# Mutating a minibinder against a decapod ARID protein

The target is an ARID domain-containing protein from a decapod crustacean, and its sequence here may represent a single domain. The binding site combines a stretch of helix with neighbouring loops.

Target sequence: MTKEMNKDAQAYDREYDGFLKQLEEFHQQRGTAFKRLPRINGKGVDLYLLYVVVTARGGWQKVNSRCEWEDILEDFRLPAGCVNSSTALKHIYIRYVGDLWRL

Starting minibinder, 81 residues: SIEERAEFLERVLDYYQGGDPGIEKIRYDPDVNLAVVTIRHGGRQYEMFIAFREVVEAYYRTGSIRAALEFILELYRRARQ

Every structure and binding effect described here is computed, and none is measured.

In the starting model, the binder's third strand pairs with a target loop: binder Glu47 and Phe49 hydrogen-bond through their backbones to the stretch containing target Gly81, Val83 and Asn84. Binder Tyr46, Met48 and Tyr76 gather around target Val83, while binder Val32 and Leu34 rest against the target helix near His91. Each mutant is compared with its parent, the best design so far.

## V32T/M48W

Grafting V32T/M48W onto the parent is predicted to loosen its grip greatly. Binder Val32 sits in a loop against target His91, Ile92 and Arg95, and Met48 lies against target Val83. Threonine adds polarity and tryptophan adds bulk. Either could disturb the fit, but the mutant cannot be placed reliably enough to tell.

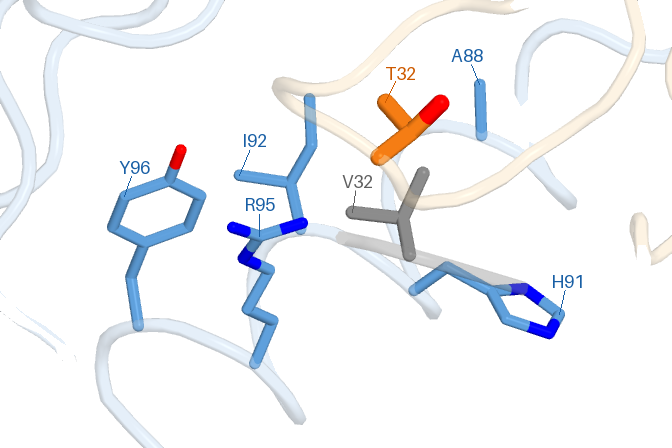
V32T near target His91, Ile92 and Arg95, with the old side chain gray, the new one orange and target residues blue. Throughout, dashed lines are the polar contacts of just the one model drawn; only those that persist from model to model count as bonds in the text.

## I50L

The modelled interface after I50L is much less stable. Binder Ile50, on the third strand, only brushes target Asn84 and Thr87, so its contacts do not explain the loss. Moving the side-chain branch may alter how the strand sits within the binder.

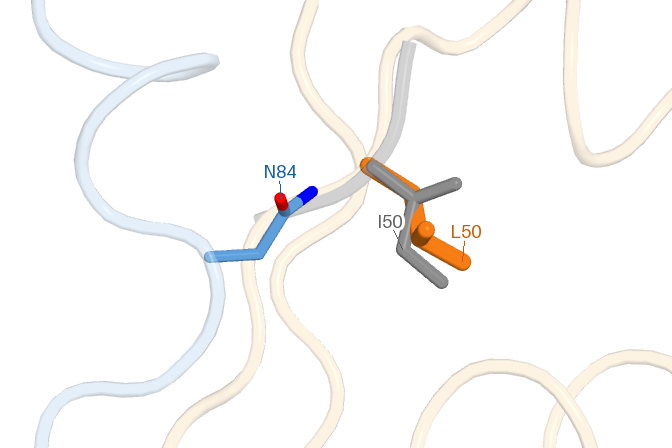
I50L beside target Asn84.

## V32S/E47D

Under V32S/E47D, predicted affinity moves downward. Serine removes much of the nonpolar surface that binder Val32 offers the target helix. Aspartate keeps the charge of binder Glu47 but is less suited to strands, which could weaken backbone pairing with target Gly81 and Val83. The two effects cannot be separated.

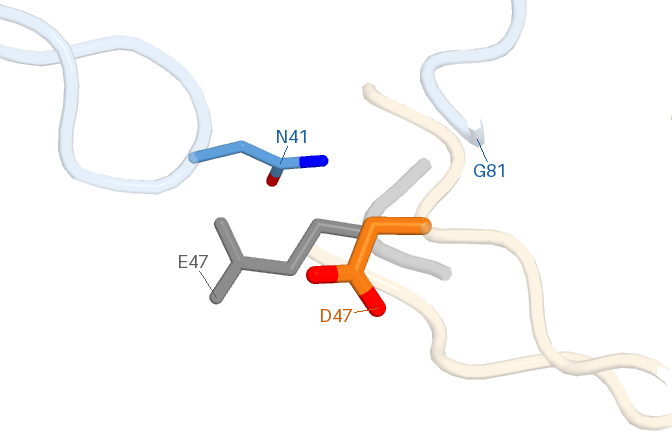
E47D near target Asn41 and Gly81.

## R80E

Adding R80E to the parent sharply weakens its predicted grip. Binder Arg80, in the third helix, makes only glancing contact with target Val83, too little to account for this. Reversing the charge might upset electrostatics within the binder or across the interface.

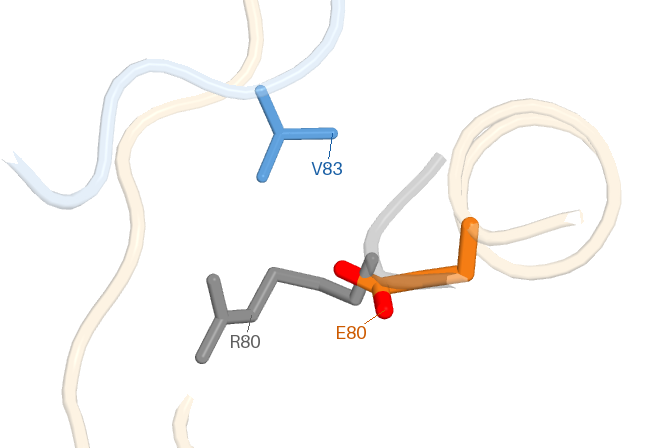
R80E beside target Val83.

## F49Q/A79V

After F49Q/A79V, the interface is expected to be far less stable. Glutamine replaces the binder ring that lies against target Ile40 and Ala88, while valine enlarges a third-helix residue at the edge of target Val83 and Asn84. Lost packing or new crowding could contribute, but neither mutation is tested alone.

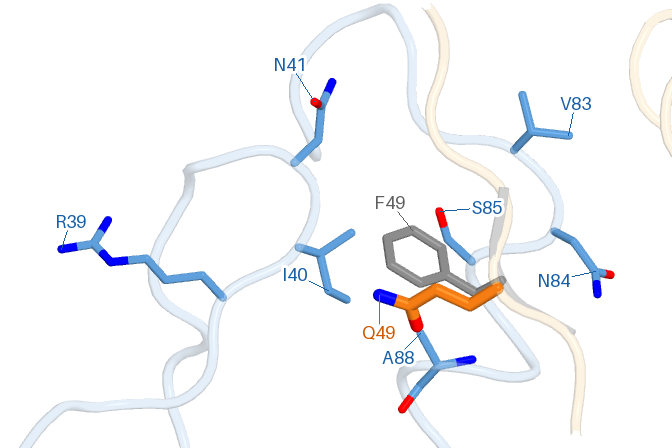
F49Q laid onto the parent's pose, near target Ile40, Val83, Asn84 and Ala88.

## I50L/A51P

Under I50L/A51P, computed affinity falls steeply. Binder Ala51 grazes target Thr87 and His91, and proline there removes a backbone hydrogen-bond donor and could distort the strand. Since I50L alone already does badly, the proline's share is unknown.

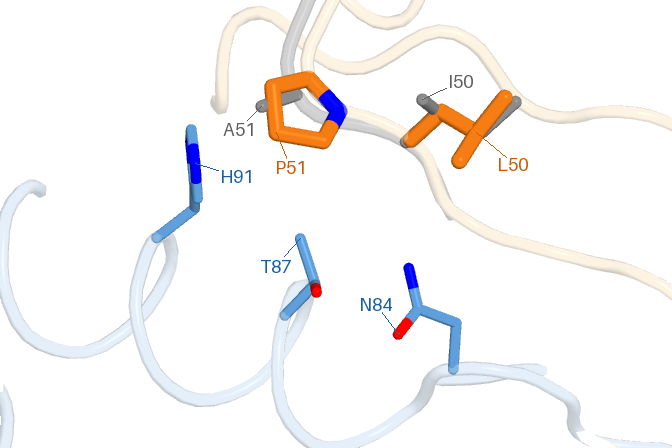
I50L/A51P near target Asn84, Thr87 and His91.

## E47R/F49I

Grafting on E47R/F49I greatly loosens the modelled grip. Both binder positions pair with the target loop through their backbones. Arginine reverses a charge, and isoleucine reshapes the surface facing target Ile40 and Ala88. No dependable bound arrangement emerges, suggesting that side chains matter even where the backbone supplies the hydrogen bonds.

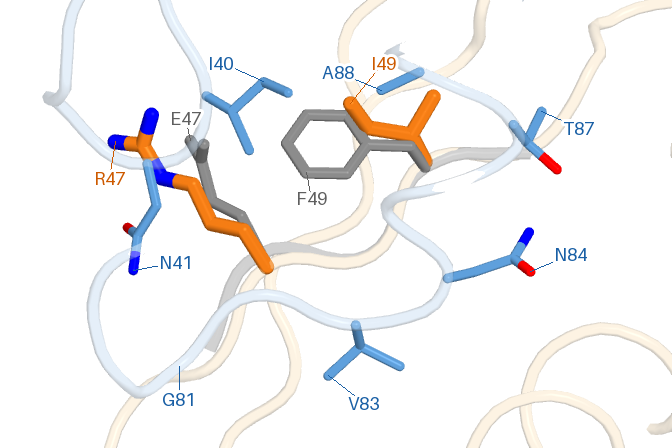
E47R/F49I laid onto the parent's pose, near target Ile40, Asn41, Gly81 and Val83.

## L34F

The interface after L34F is predicted to be much less stable. Binder Leu34, on the second strand, nestles against target Ala88 and His91. Phenylalanine is also hydrophobic, so the likely difficulty is fitting its larger, rigid ring against the helix.

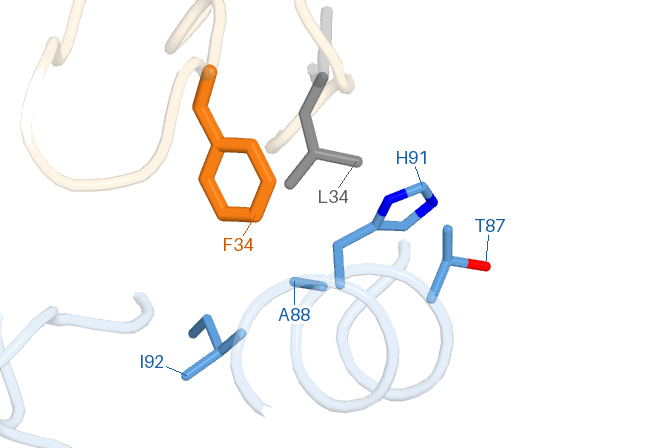
L34F beside target Ala88 and His91.

## D31F/Y76I

With D31F/Y76I, expected affinity drops sharply. Binder Asp31 lies at the fringe of target Arg95 and Tyr96, and phenylalanine removes a negative charge near that arginine. Isoleucine removes the ring that binder Tyr76 sets against target Val83. Either loss could be responsible.

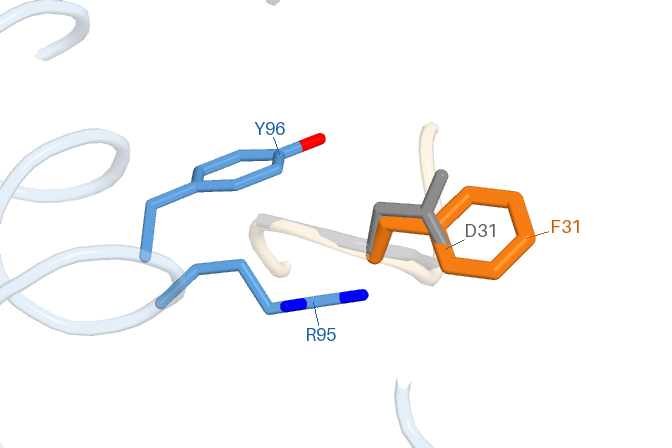
D31F laid onto the parent's pose, near target Arg95 and Tyr96.

## V32D

Introducing V32D is predicted to weaken the parent's hold severely. Binder Val32 touches target His91, Ile92 and Arg95, and its backbone hydrogen-bonds to His91. Despite the nearby arginine, aspartate probably pays heavily for shedding water here. A need for nonpolar packing also fits the earlier threonine and serine mutants.

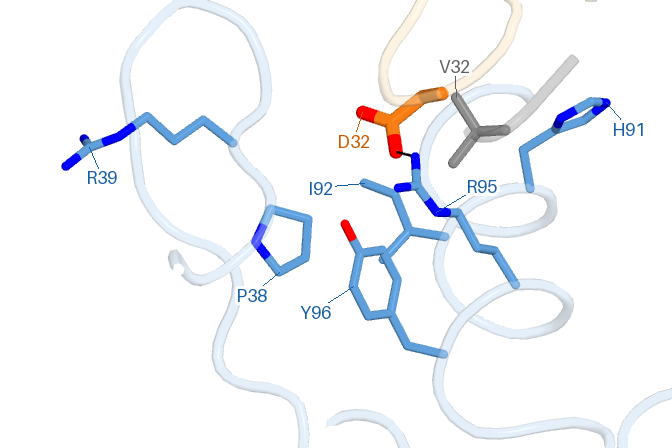
V32D near target His91, Ile92 and Arg95.

## I50K

The computed interface after I50K is far less stable. The marginal contacts of binder Ile50 with target Asn84 and Thr87 again explain little. Lysine, like leucine, may fit poorly into the surrounding space, and it also brings a charge.

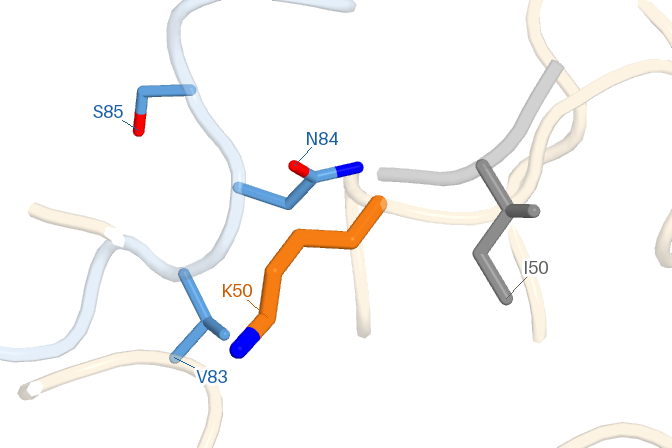
I50K laid onto the parent's pose, near target Val83, Asn84 and Ser85.

## D31E

Under D31E, predicted affinity moves upward. Where binder Asp31 scarcely reaches target Arg95 and Tyr96, Glu31 lies against Arg95, forms a salt bridge with it and hydrogen-bonds to Tyr96. The extra methylene apparently brings the same charge within reach of its partners. This mutant replaces the starting design as the parent.

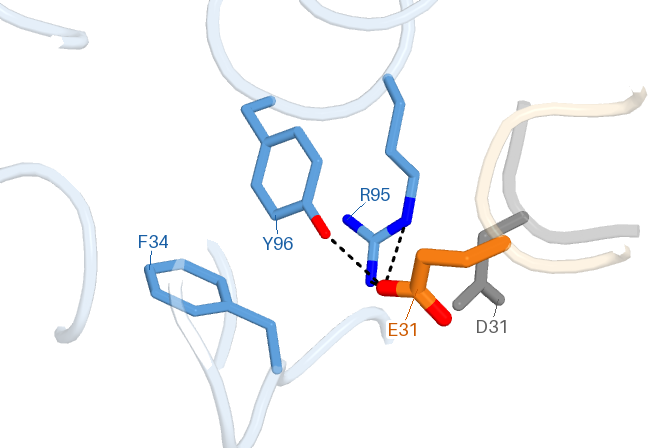
D31E near target Phe34, Arg95 and Tyr96.

## M48L

Grafting M48L onto the new parent greatly loosens its predicted grip. Binder Met48 rests against target Val83, and the leucine mutant has no trustworthy placement. In these surroundings, a branched side chain may be unable to adapt as flexible methionine does. The parent keeps Met48.

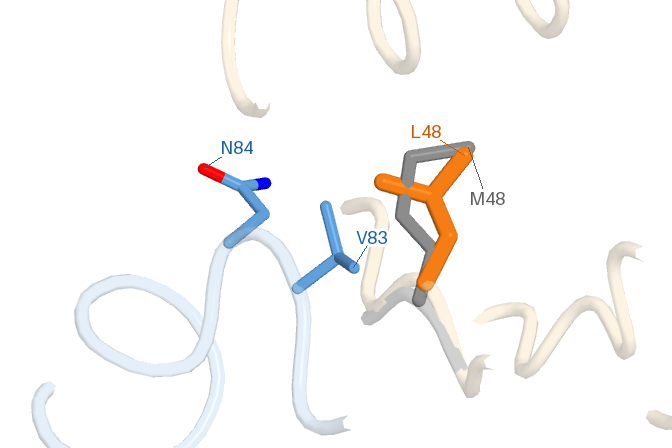
M48L beside target Val83 and Asn84.

## F49S

The modelled interface after F49S is more stable. Binder Ser49 keeps the backbone hydrogen bonds to target Val83 and Asn84 and the contact with Ala88, but gives up Ile40. Meanwhile, binder Glu47 gains packing against target Asn41 and a hydrogen bond to its backbone.

Removing the ring may let the strand settle closer to the target, which the larger glutamine and isoleucine might not allow. F49S joins D31E in the parent.

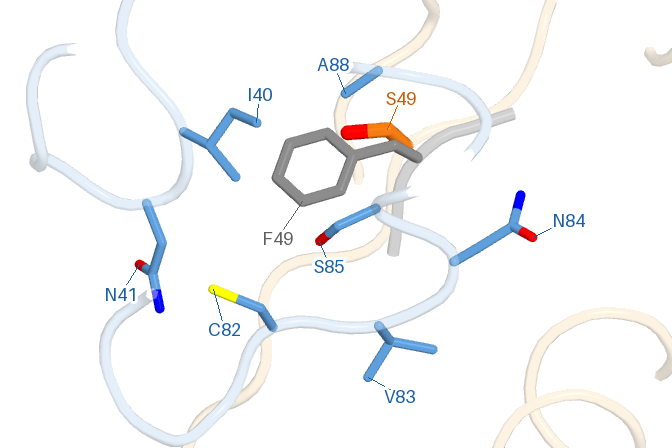
F49S near target Ile40, Asn41, Val83, Asn84 and Ala88.

## M48L/I50A

Under M48L/I50A, computed affinity rises. Binder Leu48 touches target Val83 as methionine does, and position 50 has no persistent target contact before or after. The gain appears in the binder's third helix, where Leu75 and Ala79 now meet target Asn84.

A smaller residue at 50 may make room for that approach, consistent with the poor results for leucine and lysine. However, I50A is never tested alone, and the parent has acquired Ser49 since the single M48L mutant, so the credit stays with the pair in this background. Both mutations are carried forward.

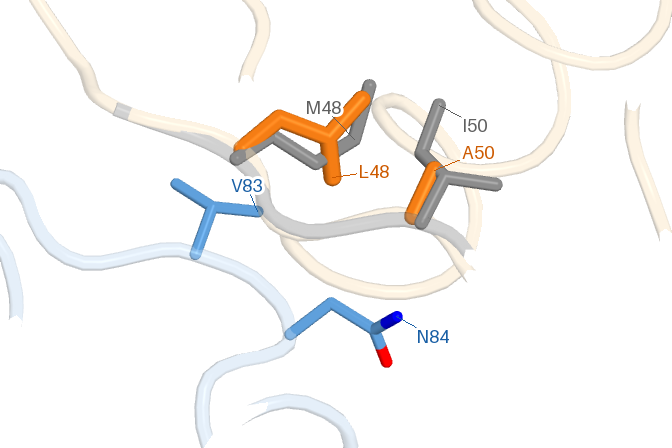
M48L/I50A beside target Val83 and Asn84.

## E47Q/A79K

Adding E47Q/A79K is expected to loosen the parent's grip drastically. Glutamine neutralizes the binder side chain that engages target Asn41, while lysine puts a long, charged chain where binder Ala79 meets target Asn84. Both alter recently gained contacts, and this mutant cannot distinguish their effects.

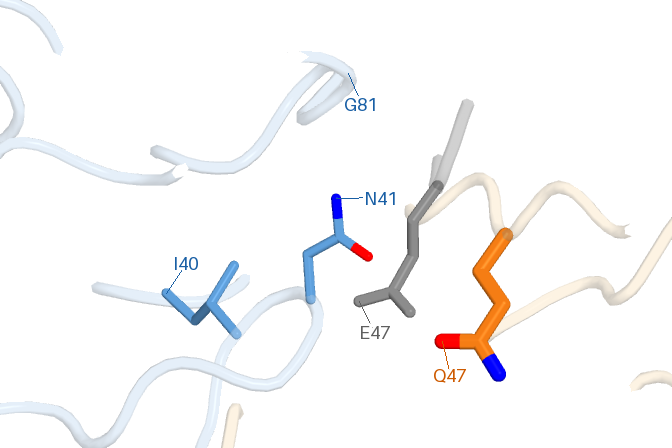
E47Q laid onto the parent's pose, near target Ile40, Asn41 and Gly81.

## A79K

The interface after A79K alone is predicted to be far less stable. The close approach of binder Ala79 to target Asn84 probably leaves little room, a reading that also fits the earlier valine mutant. Lysine is therefore enough for a large loss, and the effect of E47Q remains unknown.

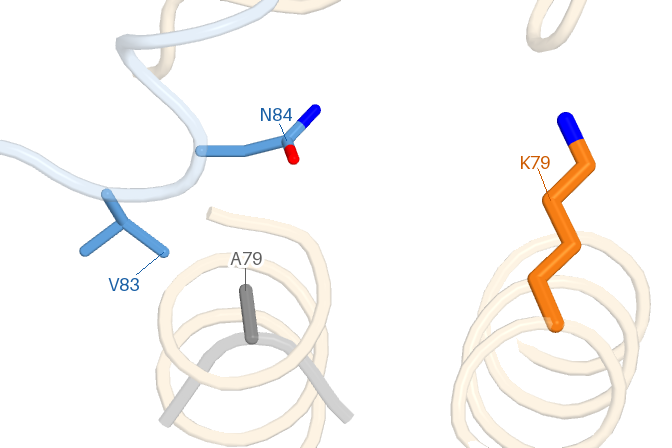
A79K laid onto the parent's pose, near target Val83 and Asn84.

## E31G

Under E31G, modelled affinity falls a long way. Glycine removes the binder side chain that forms the salt bridge with target Arg95, and it may also make the loop more mobile. Together with D31E, this suggests that the position benefits from an acid with enough reach.

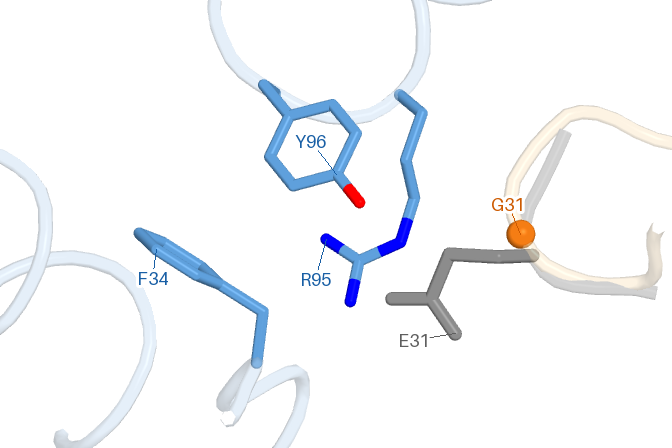
E31G laid onto the parent's pose, near target Phe34, Arg95 and Tyr96.

## S49E/Y76F

Grafting S49E/Y76F onto the parent greatly weakens its predicted hold. Glutamate brings bulk and charge where binder Ser49 fits against target Ala88. Phenylalanine retains the ring that binder Tyr76 presents to target Val83 but lacks its hydroxyl. Crowding at 49 is plausible, though the hydroxyl may matter too.

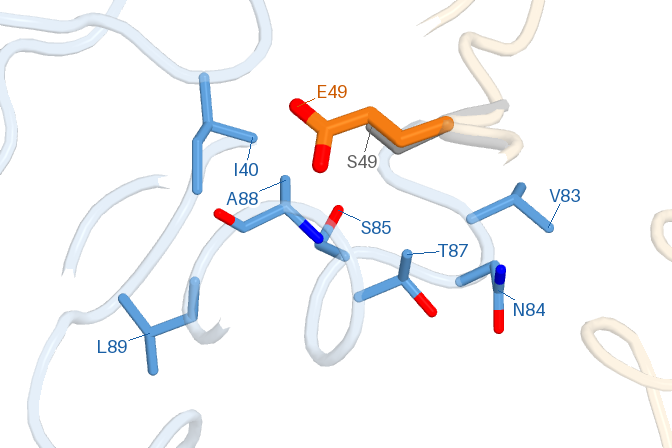
S49E laid onto the parent's pose, near target Ile40, Val83, Asn84 and Ala88.

## What the target wants from a binder

The best design carries D31E/M48L/F49S/I50A. It is predicted to bind far better than the starting design, and its interface is modelled with confidence.

Final sequence: SIEERAEFLERVLDYYQGGDPGIEKIRYDPEVNLAVVTIRHGGRQYELSAAFREVVEAYYRTGSIRAALEFILELYRRARQ

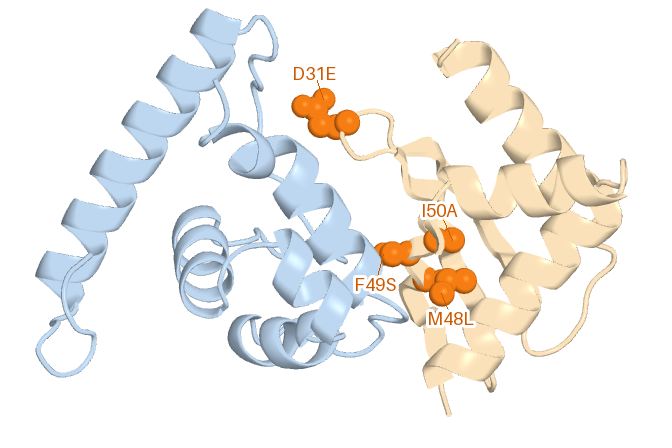
The final complex, with the target pale blue, the binder pale orange and side chains that differ from the start as orange spheres.

Along the target loop from Gly81 to Asn84, the predictions favor a binder strand that hydrogen-bonds through the backbones of positions 47 and 49. A small serine suits 49, with Glu47 reaching target Asn41. Binder Tyr46, Leu48, Tyr76 and Arg80 enclose target Val83, while Leu75 and a small Ala79 meet target Asn84. Leucine at 48 is favored only in the design that also has Ser49 and Ala50.

Against the target helix, they favor modestly sized aliphatic side chains at binder positions 32 and 34, and a glutamate at 31 to reach target Arg95.

Single mutations in the binder argue against glycine at 31, aspartate at 32, phenylalanine at 34, leucine or lysine at 50, lysine at 79 and charge reversal at 80. Substitutions seen only in pairs are less certain warnings. Positions that hardly contact the target also deserve care, since even a conservative mutation there can carry a large predicted cost.